User: The target is plasmid stabilization protein ParE, from the Terrabacteria group: MAFAMAAYDIEIADLAVEELKGIRVNDRRRVVDAIRNQLTHQPTVTTRNRKRLESAVPEFEHTPPVWELRVGEYRVFYDVDETGQVVYVRAVRRKQPGQTTEDIIA

The starting nanobody, numbered sequentially along its chain: EVQLVESGGRLVRTGGSLRLSCAASGRTSSFIRMGWFRQAPGKEREVVAAISVGSGRTWHADFVKGRFTISRDNAKNTVYLQMNSLKPEDTAVYYCAAGAFPYGRTDGYFYWGQGTQVTVSS

Co-folded model of the target and the binder:
Amino acid sequence: MAFAMAAYDIEIADLAVEELKGIRVNDRRRVVDAIRNQLTHQPTVTTRNRKRLESAVPEFEHTPPVWELRVGEYRVFYDVDETGQVVYVRAVRRKQPGQTTEDIIA
Amino acid sequence: EVQLVESGGRLVRTGGSLRLSCAASGRTSSFIRMGWFRQAPGKEREVVAAISVGSGRTWHADFVKGRFTISRDNAKNTVYLQMNSLKPEDTAVYYCAAGAFPYGRTDGYFYWGQGTQVTVSS
Repeated sequence: MAFAMAAYDIEIADLAVEELKGIRVNDRRRVVDAIRNQLTHQPTVTTRNRKRLESAVPEFEHTPPVWELRVGEYRVFYDVDETGQVVYVRAVRRKQPGQTTEDIIA
Repeated sequence: EVQLVESGGRLVRTGGSLRLSCAASGRTSSFIRMGWFRQAPGKEREVVAAISVGSGRTWHADFVKGRFTISRDNAKNTVYLQMNSLKPEDTAVYYCAAGAFPYGRTDGYFYWGQGTQVTVSS
């Protein structure tokens, strides 16, 4: 393998830890699986499930730019330290029908 | 489900060395971090070392730095704890655990092994 893709370390902020502890075990497994599988490599590449927040300003601690990972009804908000190669998961929110991203990051 | 099986605990003399192993099986994509914890009789469980399964980045508690080293064999989903310069105060049941939460935190590990006894004699 001439190049291995960079593997980012993943840190879960205290707020996100508490949010993950508060959801159903099967949902938590799916969210953590997605975090590992989709954020370990190329966390700042836009996909159908990952996008940068353009205008919304989260109320939780973060370092811009903030990204969103979609996992079913859940949204994982994260930012990336490219120099340190660390993904910081800041919040895990459930998006119910009729809610906007702005509704769930305030 | 995730199952964690520890092995390698035994009696060793002060100054000796020992390597613990922990094999993970089942839904191994449902955690991003594995770690070693220990609990001596009458004491609280404490984190010894942890490793990220993606990046391989490690963390070691201050009381074991320079003596213990965590490592991982990605192909086998197995983590190891190399324990050198063992002291009587290292006597404890050592547990393997897996989860998602920050290094050095006990409350972020969702899956636990049954433990393996390490006894260090003078």

Model: Every structure and outcome here is a model's prediction rather than an experimental result.

User: Binder Ile32, in CDR1, rests against target Ile10, Ile12 and Arg36. Briefly: Ile32Ala and binding?

Model: Predicted to impair it. No reliable bound arrangement emerges, so there are no new contacts to read. Alanine is probably too small to cover the two isoleucines on the target's strand.

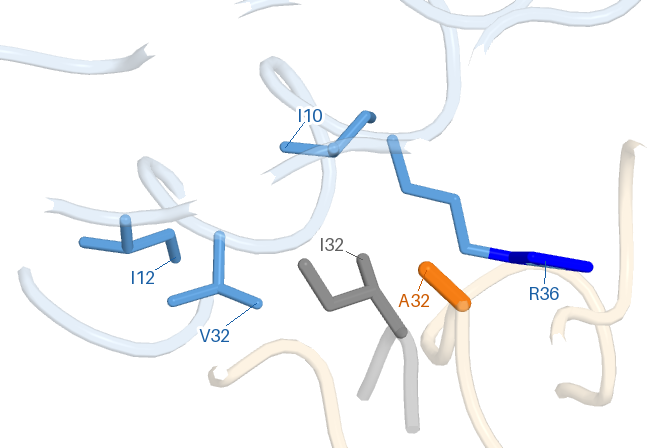
Ile32Ala, with the old side chain gray, the new one orange, and target Ile10, Ile12, Val32 and Arg36 blue. The close-ups each come from a single predicted structure, whose polar contacts are dashed; a bond that most other predictions lack is treated as absent in the text.

User: Binder Ser29 hydrogen-bonds to target Asp33. What's Ser29Thr likely to do to binding?

Model: Likely nothing, so the parent sequence, the best so far, stays. Threonine makes the same bond, presumably because it keeps a hydroxyl.

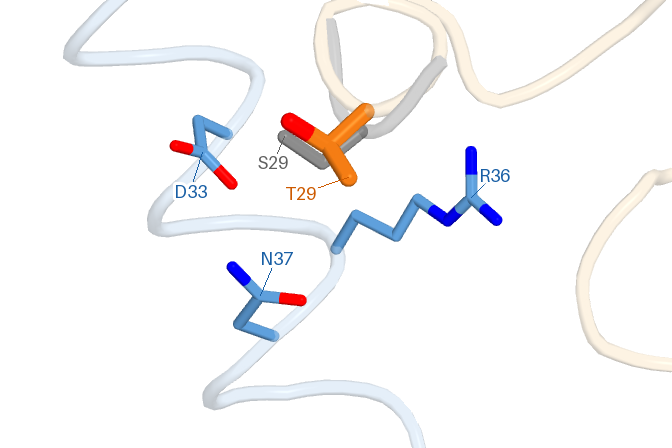
Ser29Thr beside target Asp33, Arg36 and Asn37.

User: In CDR3, Ala100 touches target Val32, Tyr109 has no stable partner, and Phe110 meets target Arg28. How would you describe the impact of Ala100Val/Tyr109Leu/Phe110Trp?

Model: Strongly positive, most likely, and this becomes the parent sequence. Val100 still meets target Val32, Leu109 has no lasting contact, and Trp110 covers target Leu20, Arg28 and Val32. Binder Arg33 gains a salt bridge to target Glu11. The hydrophobic fit against the helices may improve, but this trial cannot credit any single swap.

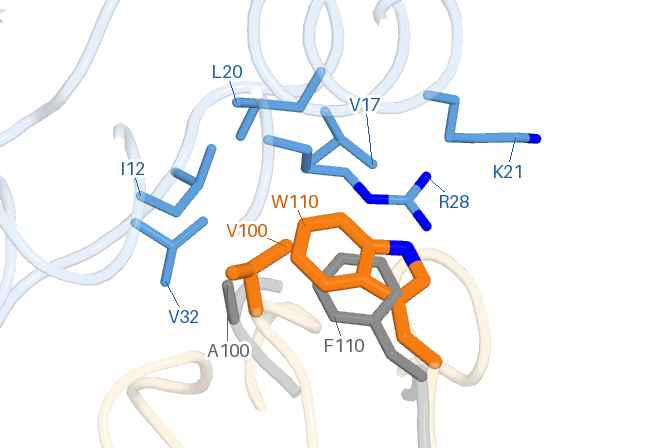
Ala100Val and Phe110Trp near target Ile12, Leu20, Arg28 and Val32.

User: Trp110Asp replaces that ring on target Leu20, Arg28 and Val32. Is it expected to keep, gain or lose binding?

Model: Likely to lose a great deal. Aspartate holds no target residue, and binder Arg33 loses its salt bridge to target Asp9. A small charged group probably suits this largely hydrophobic neighborhood poorly.

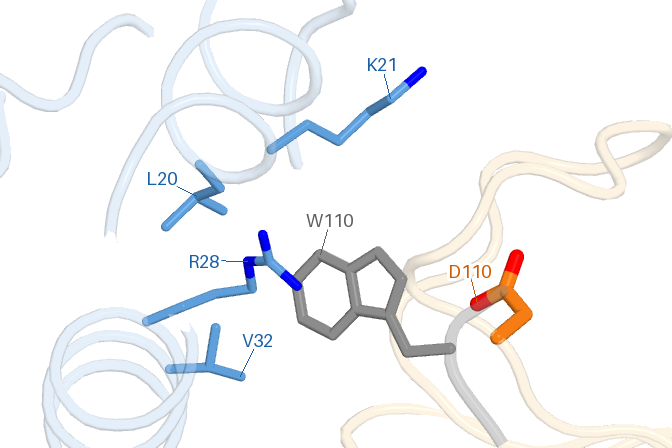
Trp110Asp with target Leu20, Lys21, Arg28 and Val32.

User: Back at binder Ile32, on target Ile10, Ile12 and Arg36, does Ile32Tyr enhance binding?

Model: No, it reduces predicted binding. The nanobody sits differently, with tyrosine only grazing target Ile10, Glu11 and Ile12. Together with alanine, this suggests a site sized for a medium aliphatic side chain.

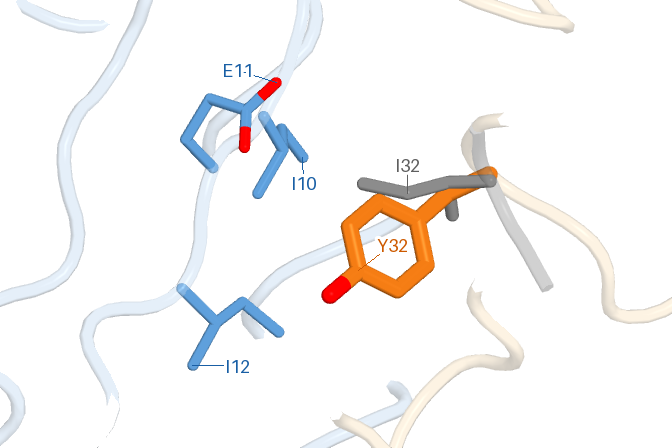
Ile32Tyr near target Ile10, Glu11 and Ile12, with the old binder overlaid on the new pose.

User: Binder Ser30 touches target Arg29, Gly54 skims target Ala7 and Thr40, and Arg105 pairs with target Asp14. Briefly: Ser30Tyr/Gly54His/Arg105Asn and binding?

Model: Predicted to impair it severely. Tyr30 stays on target Arg29, while His54 lies against target Arg36 and Thr40, hydrogen-bonding to the former. Asn105 hardly reaches target Asp14. Losing that salt bridge may outweigh the additions, though the swaps aren't separated.

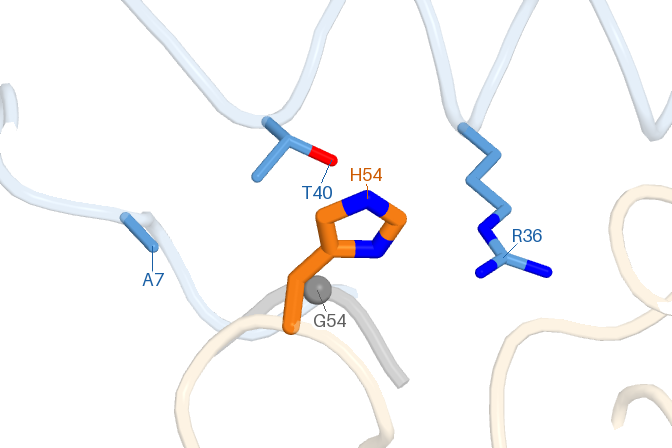
Gly54His beside target Ala7, Arg36 and Thr40.

User: In CDR2, Arg57 lies against target Asp9, forms a salt bridge with it, and hydrogen-bonds to target Gly84's backbone. What's Arg57Leu likely to do?

Model: Likely diminish binding. Leucine still touches target Asp9 but makes neither polar interaction. The lost charge pairing is a plausible cost in this parent sequence.

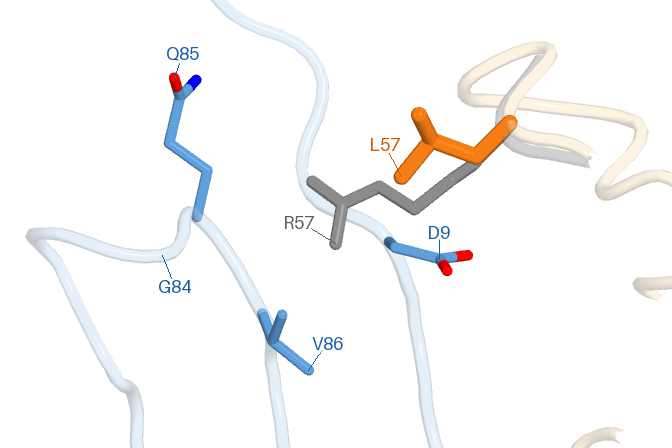
Arg57Leu with target Asp9, Gly84, Gln85 and Val86.

User: Binder Trp110 still covers target Leu20, Arg28 and Val32. How would you describe the impact of Trp110Phe?

Model: Positive, most likely, so Phe110 joins Val100 and Leu109 in the parent sequence. Phenylalanine makes no persistent target contact, so the contacts don't explain the gain. It does suggest that the earlier triple owed its advantage to one or both of its other swaps.

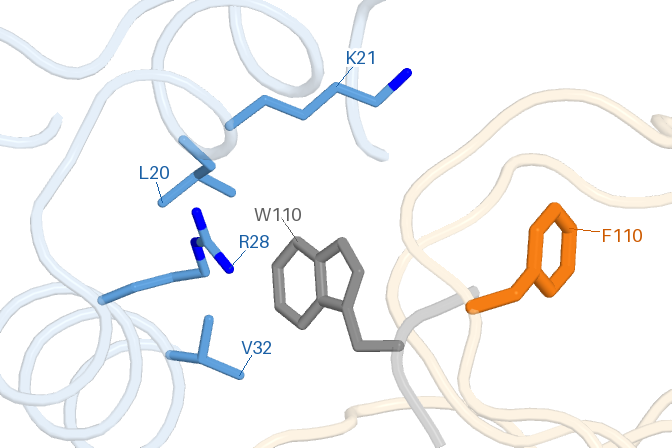
Trp110Phe near target Leu20, Lys21, Arg28 and Val32.

User: Binder Gly108 just brushes target Val17 and Lys21. Should Gly108Glu keep, gain or lose binding?

Model: Likely to lose it heavily. Glutamate leans on target Lys21, but binder Arg33 and Tyr103 lose polar links to target Asp9, and binder Ile32 leaves target Ile12. A side chain here may crowd the loop and displace the nanobody.

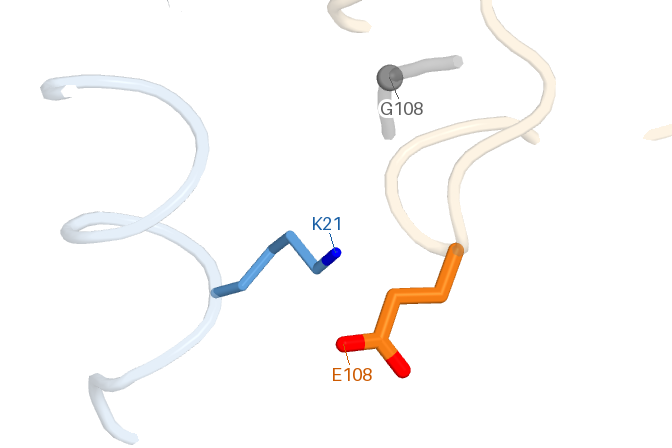
Gly108Glu beside target Lys21, with the old binder overlaid on the new pose.

User: Binder Pro102 now only grazes target Glu11, Ile12 and Asp14. I'm deciding whether to order Pro102Asn. Does it bind better or worse than the parent sequence?

Model: Better; predicted binding improves, and the swap is carried forward. Asn102 rests on target Glu11 and hydrogen-bonds to target Ile12's backbone, although binder Arg33 gives up its bridge to Glu11. Unlike proline, asparagine can donate hydrogen bonds, which probably suits this exposed strand edge.

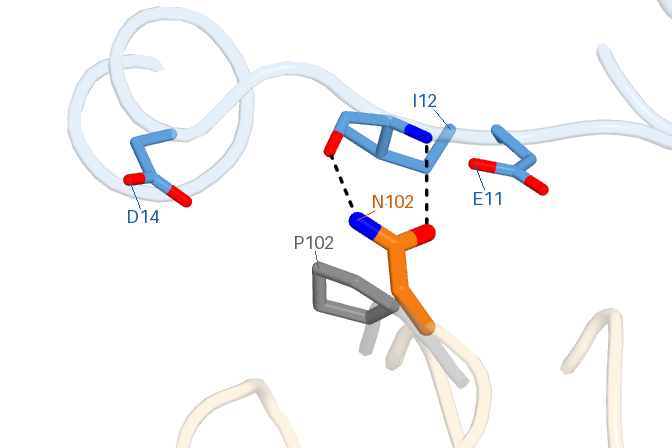
Pro102Asn with target Glu11, Ile12 and Asp14.

User: Binder Arg57 now touches target Asp9 and Gln85 and bonds to the target backbone at Gly84 and Gln85. Does Arg57Phe enhance binding?

Model: No, modelled binding is essentially unaltered, and arginine stays. Phenylalanine keeps only the Asp9 contact. Arg57 has no salt bridge to lose in this parent sequence, which may explain why replacing it costs less than before.

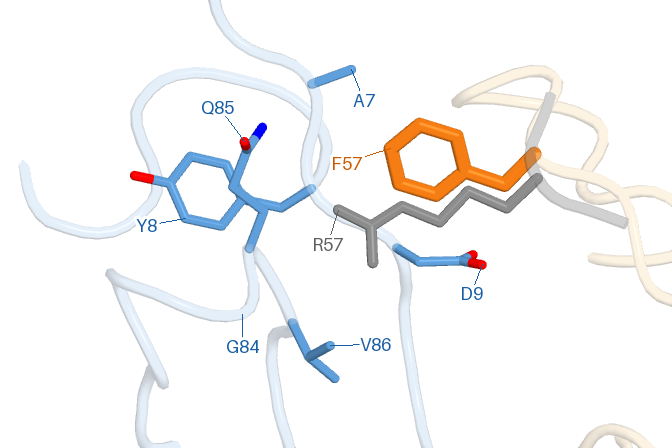
Arg57Phe near target Ala7, Asp9, Gly84 and Gln85.

User: Binder Ser30 meets target Arg29, Asn102 holds target Glu11 and Ile12, and Arg105 pairs with target Asp14. Briefly: Ser30Ile/Asn102Gly/Arg105Phe and binding?

Model: Expected to impair it greatly. The nanobody finds no dependable placement. Removing both a hydrogen bond to the target backbone and a salt bridge could be responsible, but no swap can be singled out.

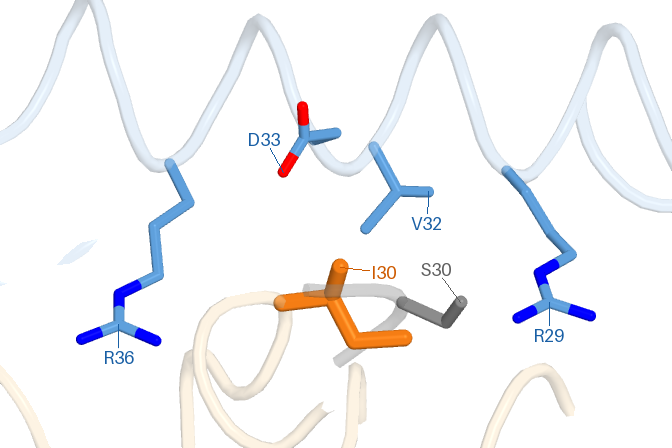
Ser30Ile with target Arg29, Val32, Asp33 and Arg36.

User: In CDR1, Arg33 forms a salt bridge with target Asp9 and bonds to target Ile10's backbone. What's Arg33Val likely to do?

Model: Likely diminish binding sharply. Valine has no stable target partner, and binder Arg57 trades its backbone bonds for a bridge to target Asp9. Position 33 apparently needs reach and charge that this rearrangement cannot replace.

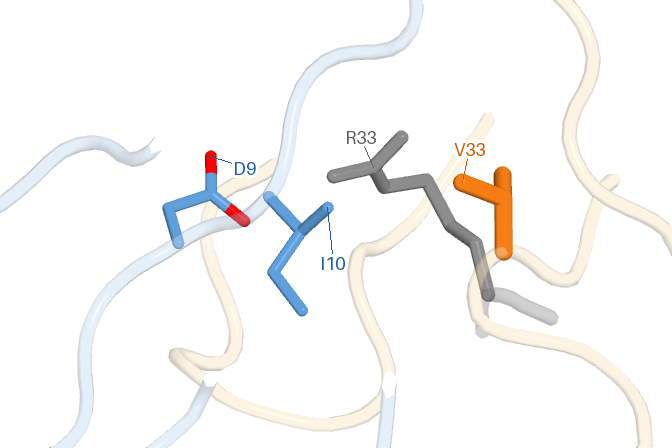
Arg33Val beside target Asp9 and Ile10.

User: In CDR3, Tyr103 sits against target Asp9 and hydrogen-bonds to it. How would you describe the impact of Tyr103Trp?

Model: Negative, most likely. Tryptophan keeps both interactions, while binder Arg57 stops resting on target Gln85. The contacts offer no clear explanation, though the larger ring may fit less comfortably.

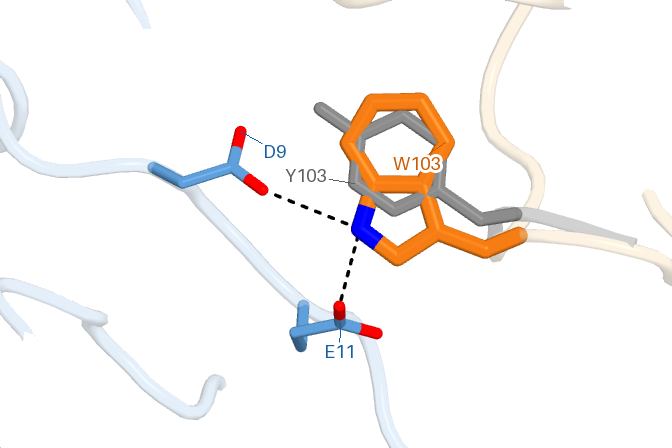
Tyr103Trp with target Asp9 and Glu11.

User: Binder Leu109 now nestles among target Leu20, Lys21 and Arg28. Is Leu109Tyr expected to keep, gain or lose binding?

Model: Likely to lose much of it. Tyrosine, the starting residue, makes no lasting contact there. This isolates one swap from the earlier triple and suggests that leucine's fit against the helices contributed substantially.

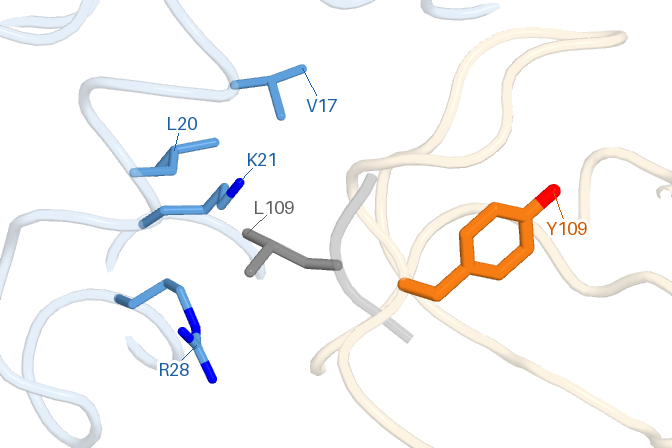
Leu109Tyr near target Val17, Leu20, Lys21 and Arg28.

User: I'm considering ordering Leu109Trp, at that same spot on target Leu20, Lys21 and Arg28. Better or worse than the parent sequence?

Model: Far worse; computed binding drops steeply. Tryptophan also fails to settle on the target. The patch, probably formed by Leu20 and the nonpolar stems of Lys21 and Arg28, seems to prefer a compact aliphatic group to a broad ring.

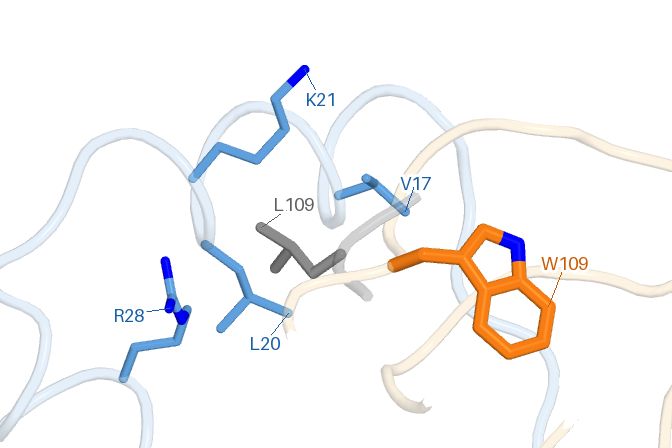
Leu109Trp near target Val17, Leu20, Lys21 and Arg28.

User: In CDR2, Val53 leans on target Arg36. Does Val53Glu enhance binding?

Model: No, predicted binding is about the same, so valine stays. Glutamate touches Arg36 without forming a salt bridge, suggesting that either side chain supplies enough contact.

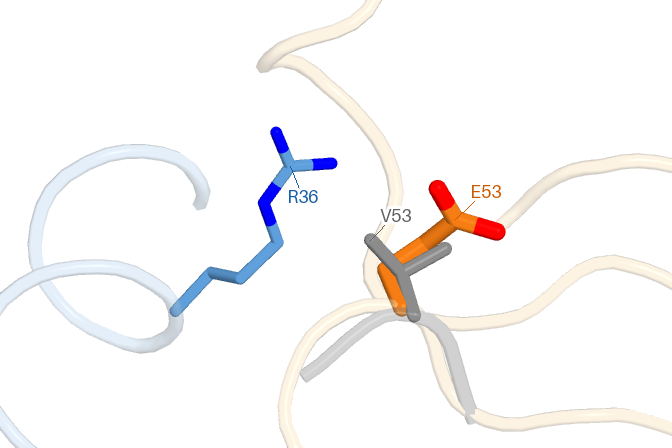
Val53Glu beside target Arg36.

User: Binder Arg57 still contacts target Asp9, Gly84 and Gln85. Briefly: Arg57Gln and binding?

Model: No appreciable effect is predicted, and the parent sequence stands. Like phenylalanine, glutamine retains only the Asp9 contact, so arginine's bonds to the target backbone appear dispensable here.

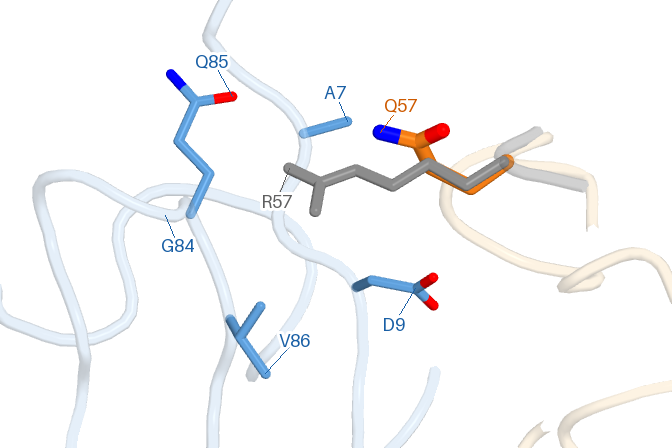
Arg57Gln with target Ala7, Asp9, Gly84 and Gln85.

User: Which design ranks highest overall?

Model: The Ala100Val/Pro102Asn/Tyr109Leu variant, predicted to bind far better than the start: EVQLVESGGRLVRTGGSLRLSCAASGRTSSFIRMGWFRQAPGKEREVVAAISVGSGRTWHADFVKGRFTISRDNAKNTVYLQMNSLKPEDTAVYYCAAGVFNYGRTDGLFYWGQGTQVTVSS

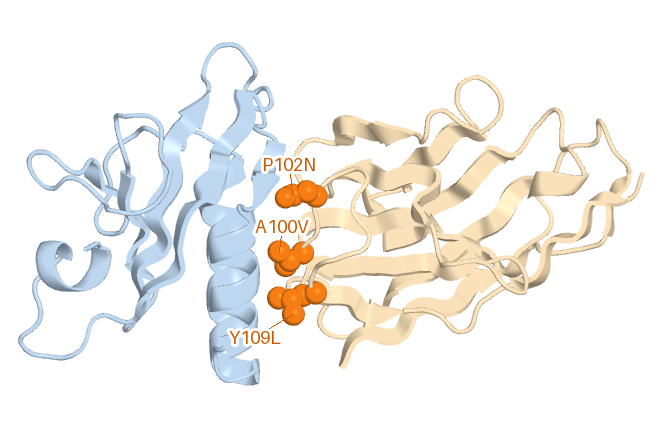
The whole final complex, target pale blue and binder pale orange, with side chains that differ from the start as orange spheres.

User: What does this target want from a binder?

Model: The predictions favor a polar grip along the target strand from Asp9 to Ile12. Binder Arg33 supplies a long, positive partner for Asp9, binder Ser52, Ser55 and Tyr103 add hydrogen bonds to it, and binder Asn102 bonds to the strand's backbone. Binder Arg105 pairs with target Asp14, though its importance is never tested alone.

They also favor moderately sized hydrophobic side chains: binder Ile32 on target Ile10 and Ile12, and binder Leu109 among target Leu20, Lys21 and Arg28. Binder Val100 touches target Ile12 and Val32, but its own contribution is unresolved. At binder position 110, phenylalanine ranks above tryptophan. Positions 29 and 53 tolerate the swaps tried, as does 57 in the final background.

On the binder, the predictions argue against alanine or tyrosine at 32, a short neutral residue at 33, tryptophan at 103, large rings at 109, and acidic replacements for Gly108 or the ring at 110.